Minibinder design against a Spo0A C-terminal domain-containing protein

A tryptophan in the target's last helix stood out at this site, lying beside a phenylalanine and a tyrosine to form an aromatic ledge. The target was a sporulation initiation factor Spo0A C-terminal domain-containing protein from Eubacteriales, possibly just one domain of it, and the binder was a three-helix protein of 64 residues. All structures and binding effects here were computed, and none was measured.

Target sequence: MDWRILSLNYRQIISRLLDCLGANNSCTGYDYIIYGLLLVMDDVKRINLITKSLYIDIAKFYNTSWNCVEKNIRAVVNSIWNSGNEELLEIIFKKSMQKKKLTNKQFFRYMYEYISVLYSKASIEDYNFCFTCPISQHYCKWLDEFYKNVKSQSEN

Starting binder: MTLDEAEEIAIEALERDAPTQEIKRLLAQVLRAAEETGSPEDRRRAKRFVFLSGEAVLMGRLNQ

At the start, binder helix 1 lay against target I5, L8 and Q12, and helix 2 followed the target from F146 to S154. Helix 3 reached the tryptophan, W142, as well as the surfaces around target R16 and A122. Each round changed the incumbent, the best design so far, and every change was to a binder residue.

Round 1 made K24L+G54A+V57E. K24 had lain against target F146, N149 and V150, hydrogen bonding to N149; G54 had only grazed the ledge; and V57 had touched W142 and F146. With these changes, predicted affinity climbed, and the variant became the incumbent. L24 gave up the hydrogen bond but added target Q153, A54 settled on F146, and E57 kept only W142. Extra nonpolar surface near F146 may have helped, though no single change could be credited.

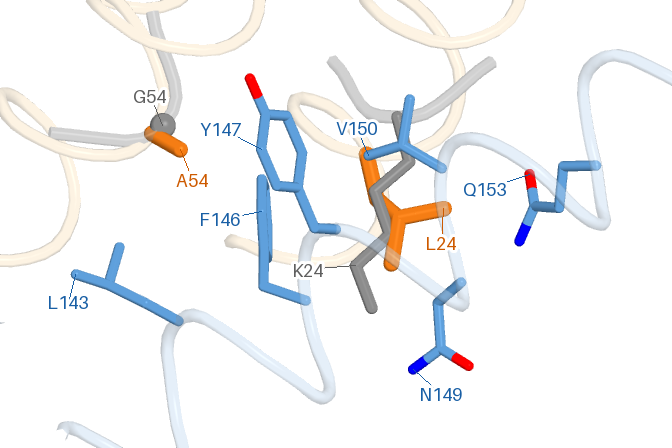
K24L and G54A near target F146, N149 and V150, with old side chains gray, new ones orange and target residues blue. The close-ups each come from a single predicted structure, whose polar contacts are dashed; the discussion ignores those that don't recur across predictions.

Round 2 tried R25K+R32S+R48W. R25 had brushed target Q153, R32 had bonded to that residue's backbone and touched S154, and R48 had met Y119, A122 and S123. The variant was predicted to be a weaker binder than the incumbent. S32 lost the hydrogen bond, while W48 added target I13 and L118. The binder shifted and its D17 lost a salt bridge to target R16, so the new packing probably cost more than it returned.

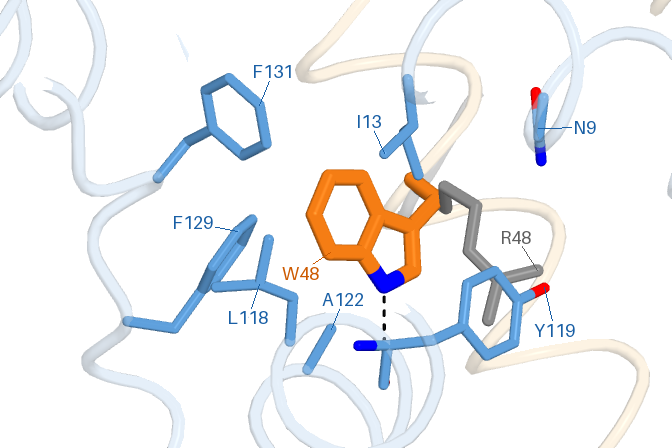
R48W among target I13, L118, Y119 and A122, with the old binder laid onto the new pose.

Round 3 tested A56I alone, at an alanine whose backbone hydrogen bonded to target R16. The modelled interface came out worse than the incumbent's, and the binder could not be placed reliably. A larger side chain plausibly crowded a spot where helix 3 ran close to the target.

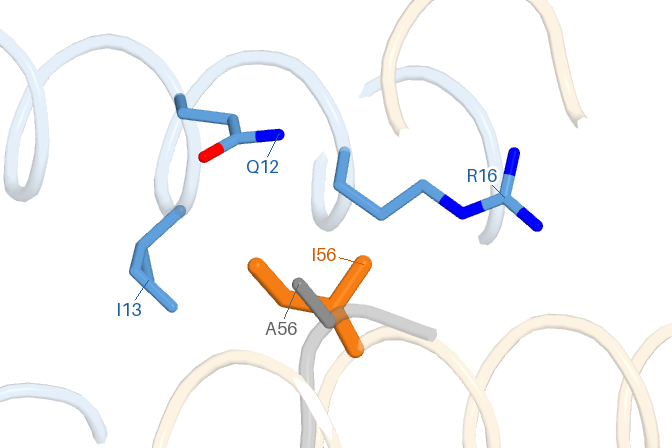
A56I beside target Q12, I13 and R16.

Round 4 combined A28T+A54V+M59Y. A28 had rested on target V150, Q153 and S154, A54 on F146, and M59 on R16, L17, C20 and P134. Computed affinity fell sharply, and no dependable binding arrangement emerged. All three side chains grew at packed positions, which suggested crowding without showing where.

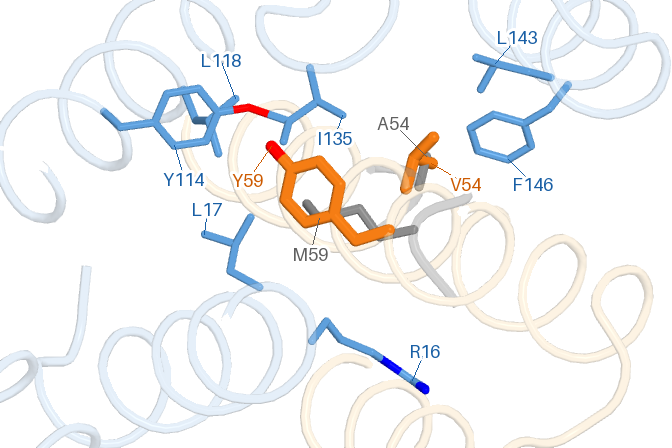
M59Y and A54V with target R16, L17, I135 and F146.

Round 5 replaced three arginines through R32Q+R48G+R61Q. R32 had engaged target Q153 and S154, R48 had met Y119, A122 and S123, and R61 had lain on W142. This variant was a far weaker predicted binder, with an uncertain position on the target. Arginine offers both a long packing surface and hydrogen bond donors, and too much of both may have gone at once.

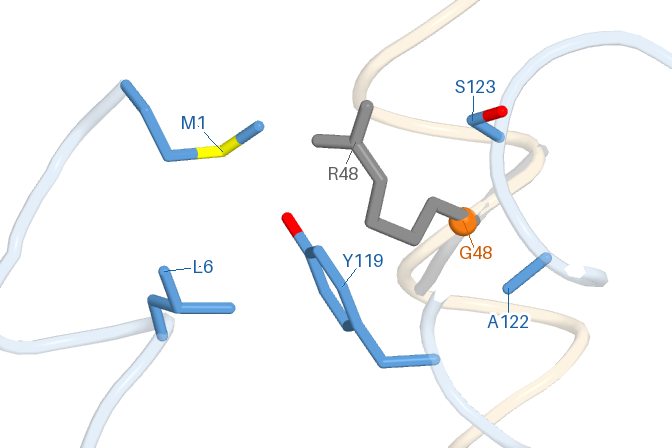
R48G near target Y119, A122 and S123.

Round 6 made E15N+L52K+A56R. E15 had touched target Q12, L52 had sat among N9, Y119 and A122, and A56 had bonded to R16. The predicted interface was much worse than the incumbent's and too uncertain to read for contacts. Charge at a packed leucine site and an arginine next to target R16 were both plausible causes.

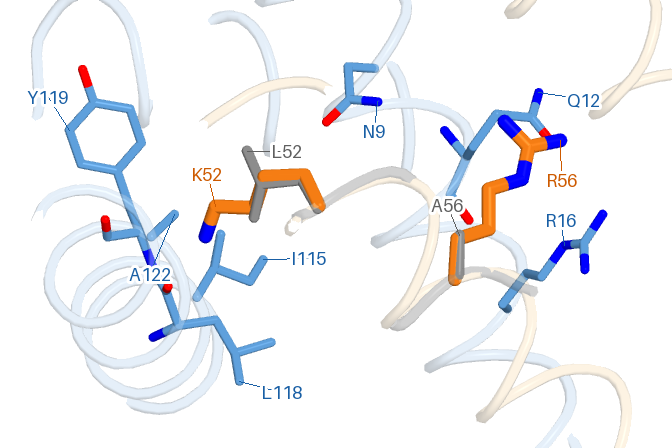
L52K and A56R near target N9, R16, Y119 and A122.

Round 7 tested L58Y, where the leucine had contacted target C133, C140, W142 and L143. Expected affinity rose, and the change was carried forward. Y58 kept all those neighbours and added target P134. Aromatic rings pack well against proline, and the larger side chain probably filled this hollow more completely.

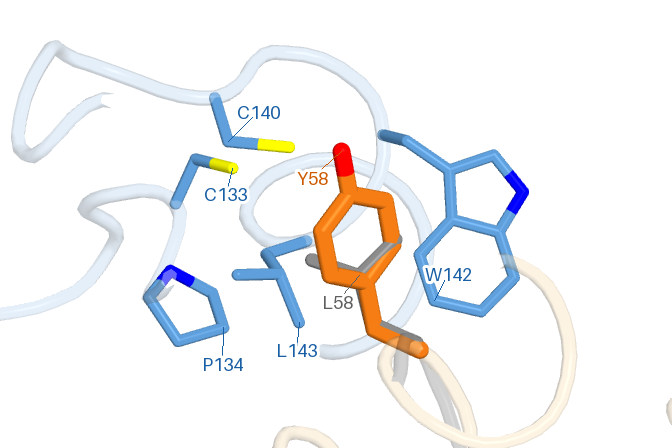
L58Y among target C133, P134, C140, W142 and L143.

Round 8 tried F51R+A54L+A56L. F51 had packed against target K121, A122 and F131, while the alanines had met F146 and R16 respectively. The result was modelled as a much weaker binder than the incumbent, with no trustworthy placement. Enlarging both alanines may have held helix 3 off the target, although the arginine's share was unknown.

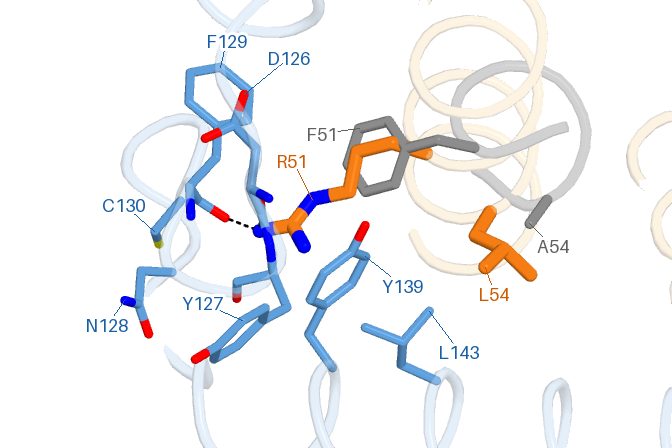
F51R and A54L with target D126, F129, C130 and L143.

Round 9 introduced L27M+F51M+A56D. L27 had covered target F146 and V150, F51 had lain by K121, A122 and F131, and A56 had bonded to R16. The computed interface was far poorer, and its geometry was unresolved. An aspartate might have paired with target R16, but any such attraction apparently failed to offset the costs of this set.

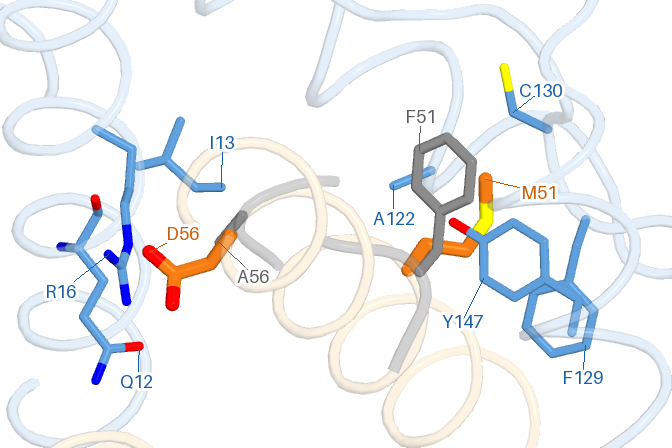
F51M and A56D with target Q12, R16, A122 and F129.

Round 10 made T20W+R25Q+R61F. T20 had touched target W142 and F146, R25 had skimmed Q153, and R61 had rested on W142. Predicted affinity dropped steeply, and the binder found no convincing seat. The ledge may have lacked room for two more rings, however well their chemistry matched it.

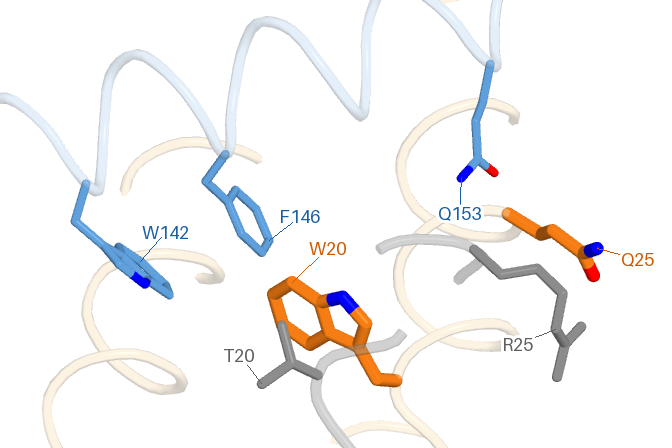
T20W and R25Q beside target W142, F146 and Q153.

Round 11 combined E15N+R32L+A56Y. In the incumbent, E15 hardly reached target Q12, R32 lay on S154, and A56 bonded to R16. The variant was expected to bind far more weakly. N15 gained a hydrogen bond to Q12, L32 stayed on S154, and Y56 kept the backbone bond while packing against Q12 and R16. Elsewhere, binder E8 lost its salt bridge to target R4, binder L14 its bond to R16, and binder L24 its contact with V150. The tyrosine may have fitted only by disturbing the wider interface.

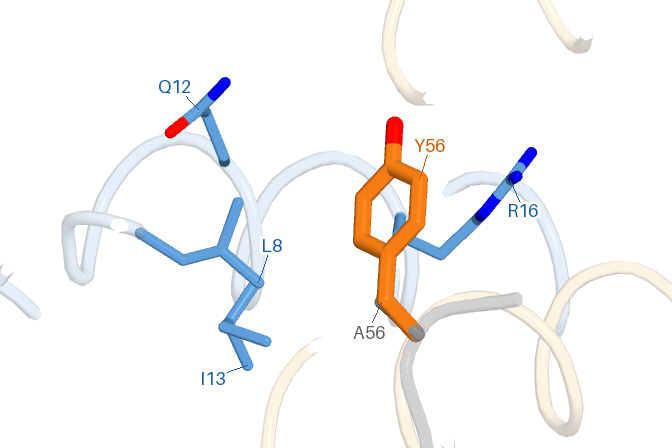
A56Y near target L8, Q12, I13 and R16.

Round 12 tried L24I+L52N+G60Q. L24 had contacted target F146, N149, V150 and Q153, L52 had met N9, Y119 and A122, and G60 had just reached R16. The modelled interface was much worse than the incumbent's and gave no reliable contacts. Loss of nonpolar packing at position 52 was a reasonable suspect, but the other changes could have contributed.

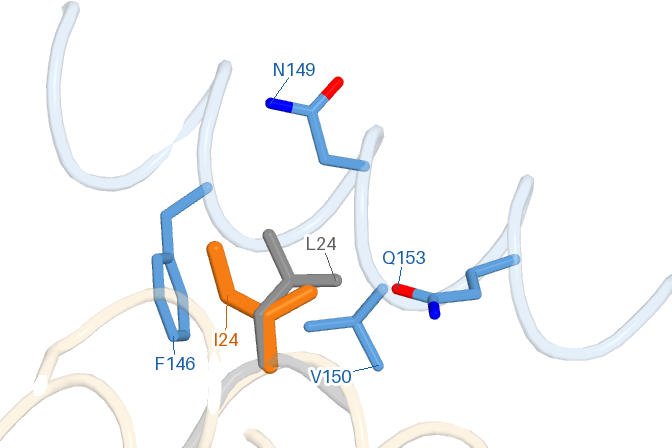
L24I against target F146, N149, V150 and Q153.

Round 13 made R25A+S53I+A54Y. R25 had made only glancing contact with target Q153, S53 had hydrogen bonded to N9, and A54 had sat on F146. Computed affinity fell a long way, leaving the binding mode undefined. Isoleucine has no hydroxyl to offer N9, and tyrosine probably overfilled the space at position 54.

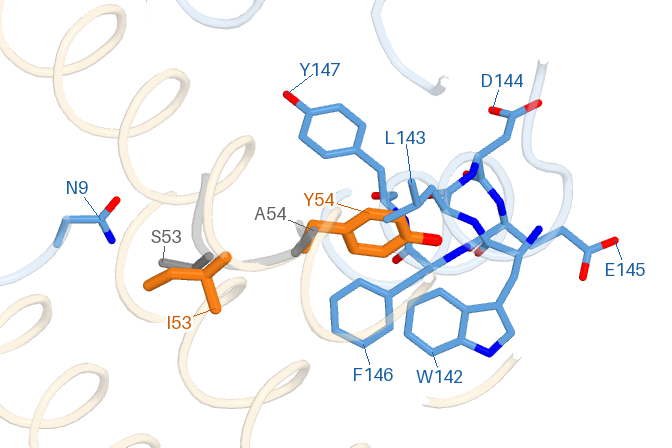
A54Y and S53I with target N9, W142, F146 and Y147.

Round 14 introduced R44H+F51Q+M59L. R44 by then had no steady partner, F51 lay on target K121, A122 and F131, and M59 touched I13, R16, L17, C20 and P134. The variant was a far stronger predicted binder and became the incumbent. H44 only brushed target E125, Q51 kept A122 and hydrogen bonded to the C130 backbone, and L59 exchanged I13 for I135. Binder V50, L52 and A54 also gained target F129, I13 and Y147 respectively, while a few other contacts lapsed. A better fit to the target loop spanning F129 to I135 may explain the gain, which belonged to the set as a whole.

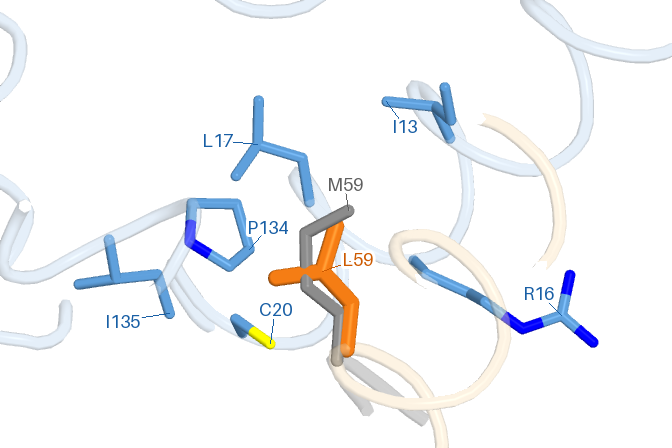
M59L among target I13, R16, L17, C20, P134 and I135.

Round 15 tested L52N alone, with the leucine now seated against target N9, I13 and A122. The predicted interface was far worse than the incumbent's. N52 hydrogen bonded to N9 and touched Y119, but let go of I13 and A122. The new bond presumably could not repay the lost hydrophobic packing and the cost of taking an amide out of water.

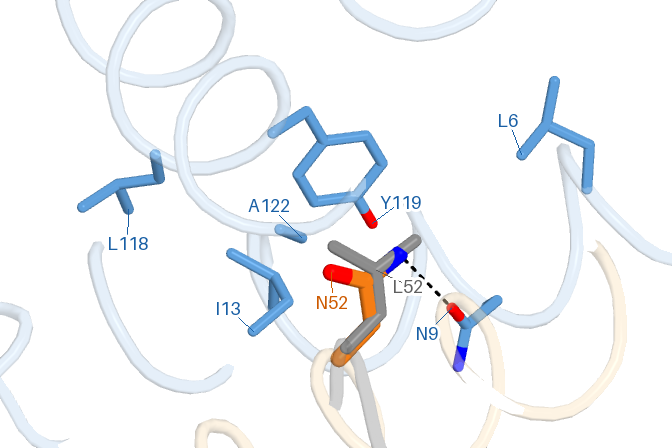
L52N among target N9, I13, Y119 and A122.

Round 16 made I11V+E55Q+L59M. I11 had touched target L8, E55 had grazed L118, L143 and Y147, and L59 had sat among R16, L17, C20, P134 and I135. Modelled affinity declined. V11 kept L8, Q55 bonded to the backbones of target F129 and T132, and M59 lost I135. Binder K47 also left target F129 for a salt bridge with E125. Lost packing may have outweighed the polar gains, though the contacts did not settle the cause.

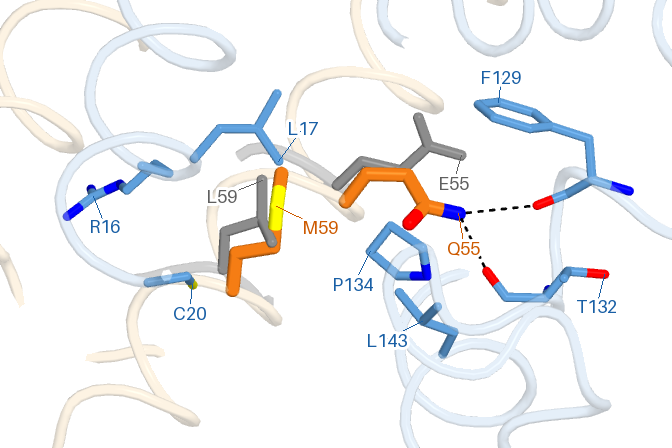
L59M and E55Q with target R16, L17, F129, T132 and P134.

Round 17 tested R48F, where the arginine had hydrogen bonded to target Y119 and lain against it and A122. The variant was computed to be a much weaker binder. F48 met target Y10, I115, L118 and Y119, but lost the hydrogen bond and A122. As with tryptophan in round 2, wider aromatic contact brought no benefit, suggesting that a long, flexible, polar side chain suited this spot better.

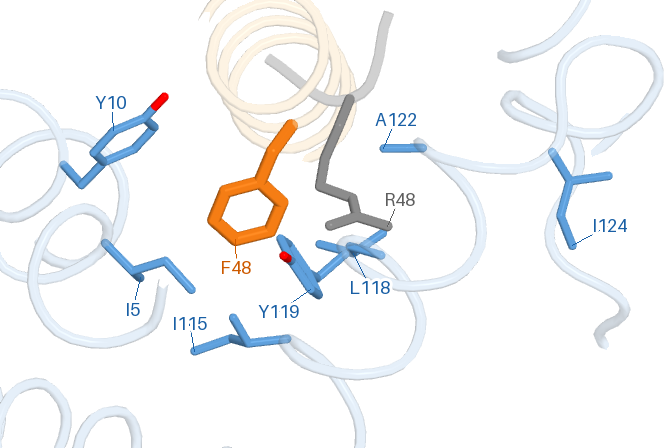
R48F near target Y10, I115, L118, Y119 and A122.

The best design overall came from round 14 and carried K24L+G54A+V57E, L58Y and R44H+F51Q+M59L. It was predicted to bind far better than the starting binder, with a confidently modelled interface.

Final binder: MTLDEAEEIAIEALERDAPTQEILRLLAQVLRAAEETGSPEDRHRAKRFVQLSAEAEYLGRLNQ

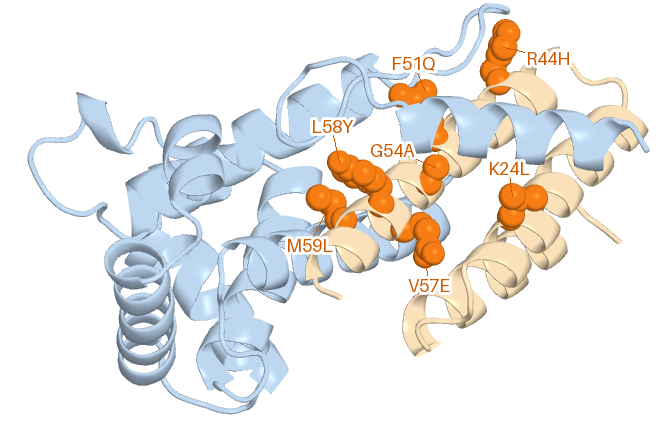
The whole final complex, with the target pale blue, the binder pale orange and side chains that differ from the start as orange spheres.

The predictions favored an interface carried by binder helix 3. The clearest evidence, from single changes, supported arginine at 48 against target Y119, leucine at 52 against I13 and A122, alanine at 56 beside R16, and tyrosine at 58 between P134 and W142. Grouped changes gave less direct support to glutamine at 51 bonding to the target's C130 backbone, alanine at 54 on F146 and Y147, and leucine at 59 reaching L17 and I135. Around this core, the best design laid its nonpolar L24, L27, A28 and L31 along the target's last helix, and its acidic E8 and D17 paired with target R4 and R16.

The predictions disfavored every larger replacement tried for binder A56, and likewise for A54, although those always came with other changes. They also went against asparagine at 52, aromatic rings at 48, and a set that added rings beside target W142. Overall they preferred small residues where helix 3 ran closest to the target, and gave no net reward to new hydrogen bonds that came with the loss of packing at position 52 or disruption around target R16.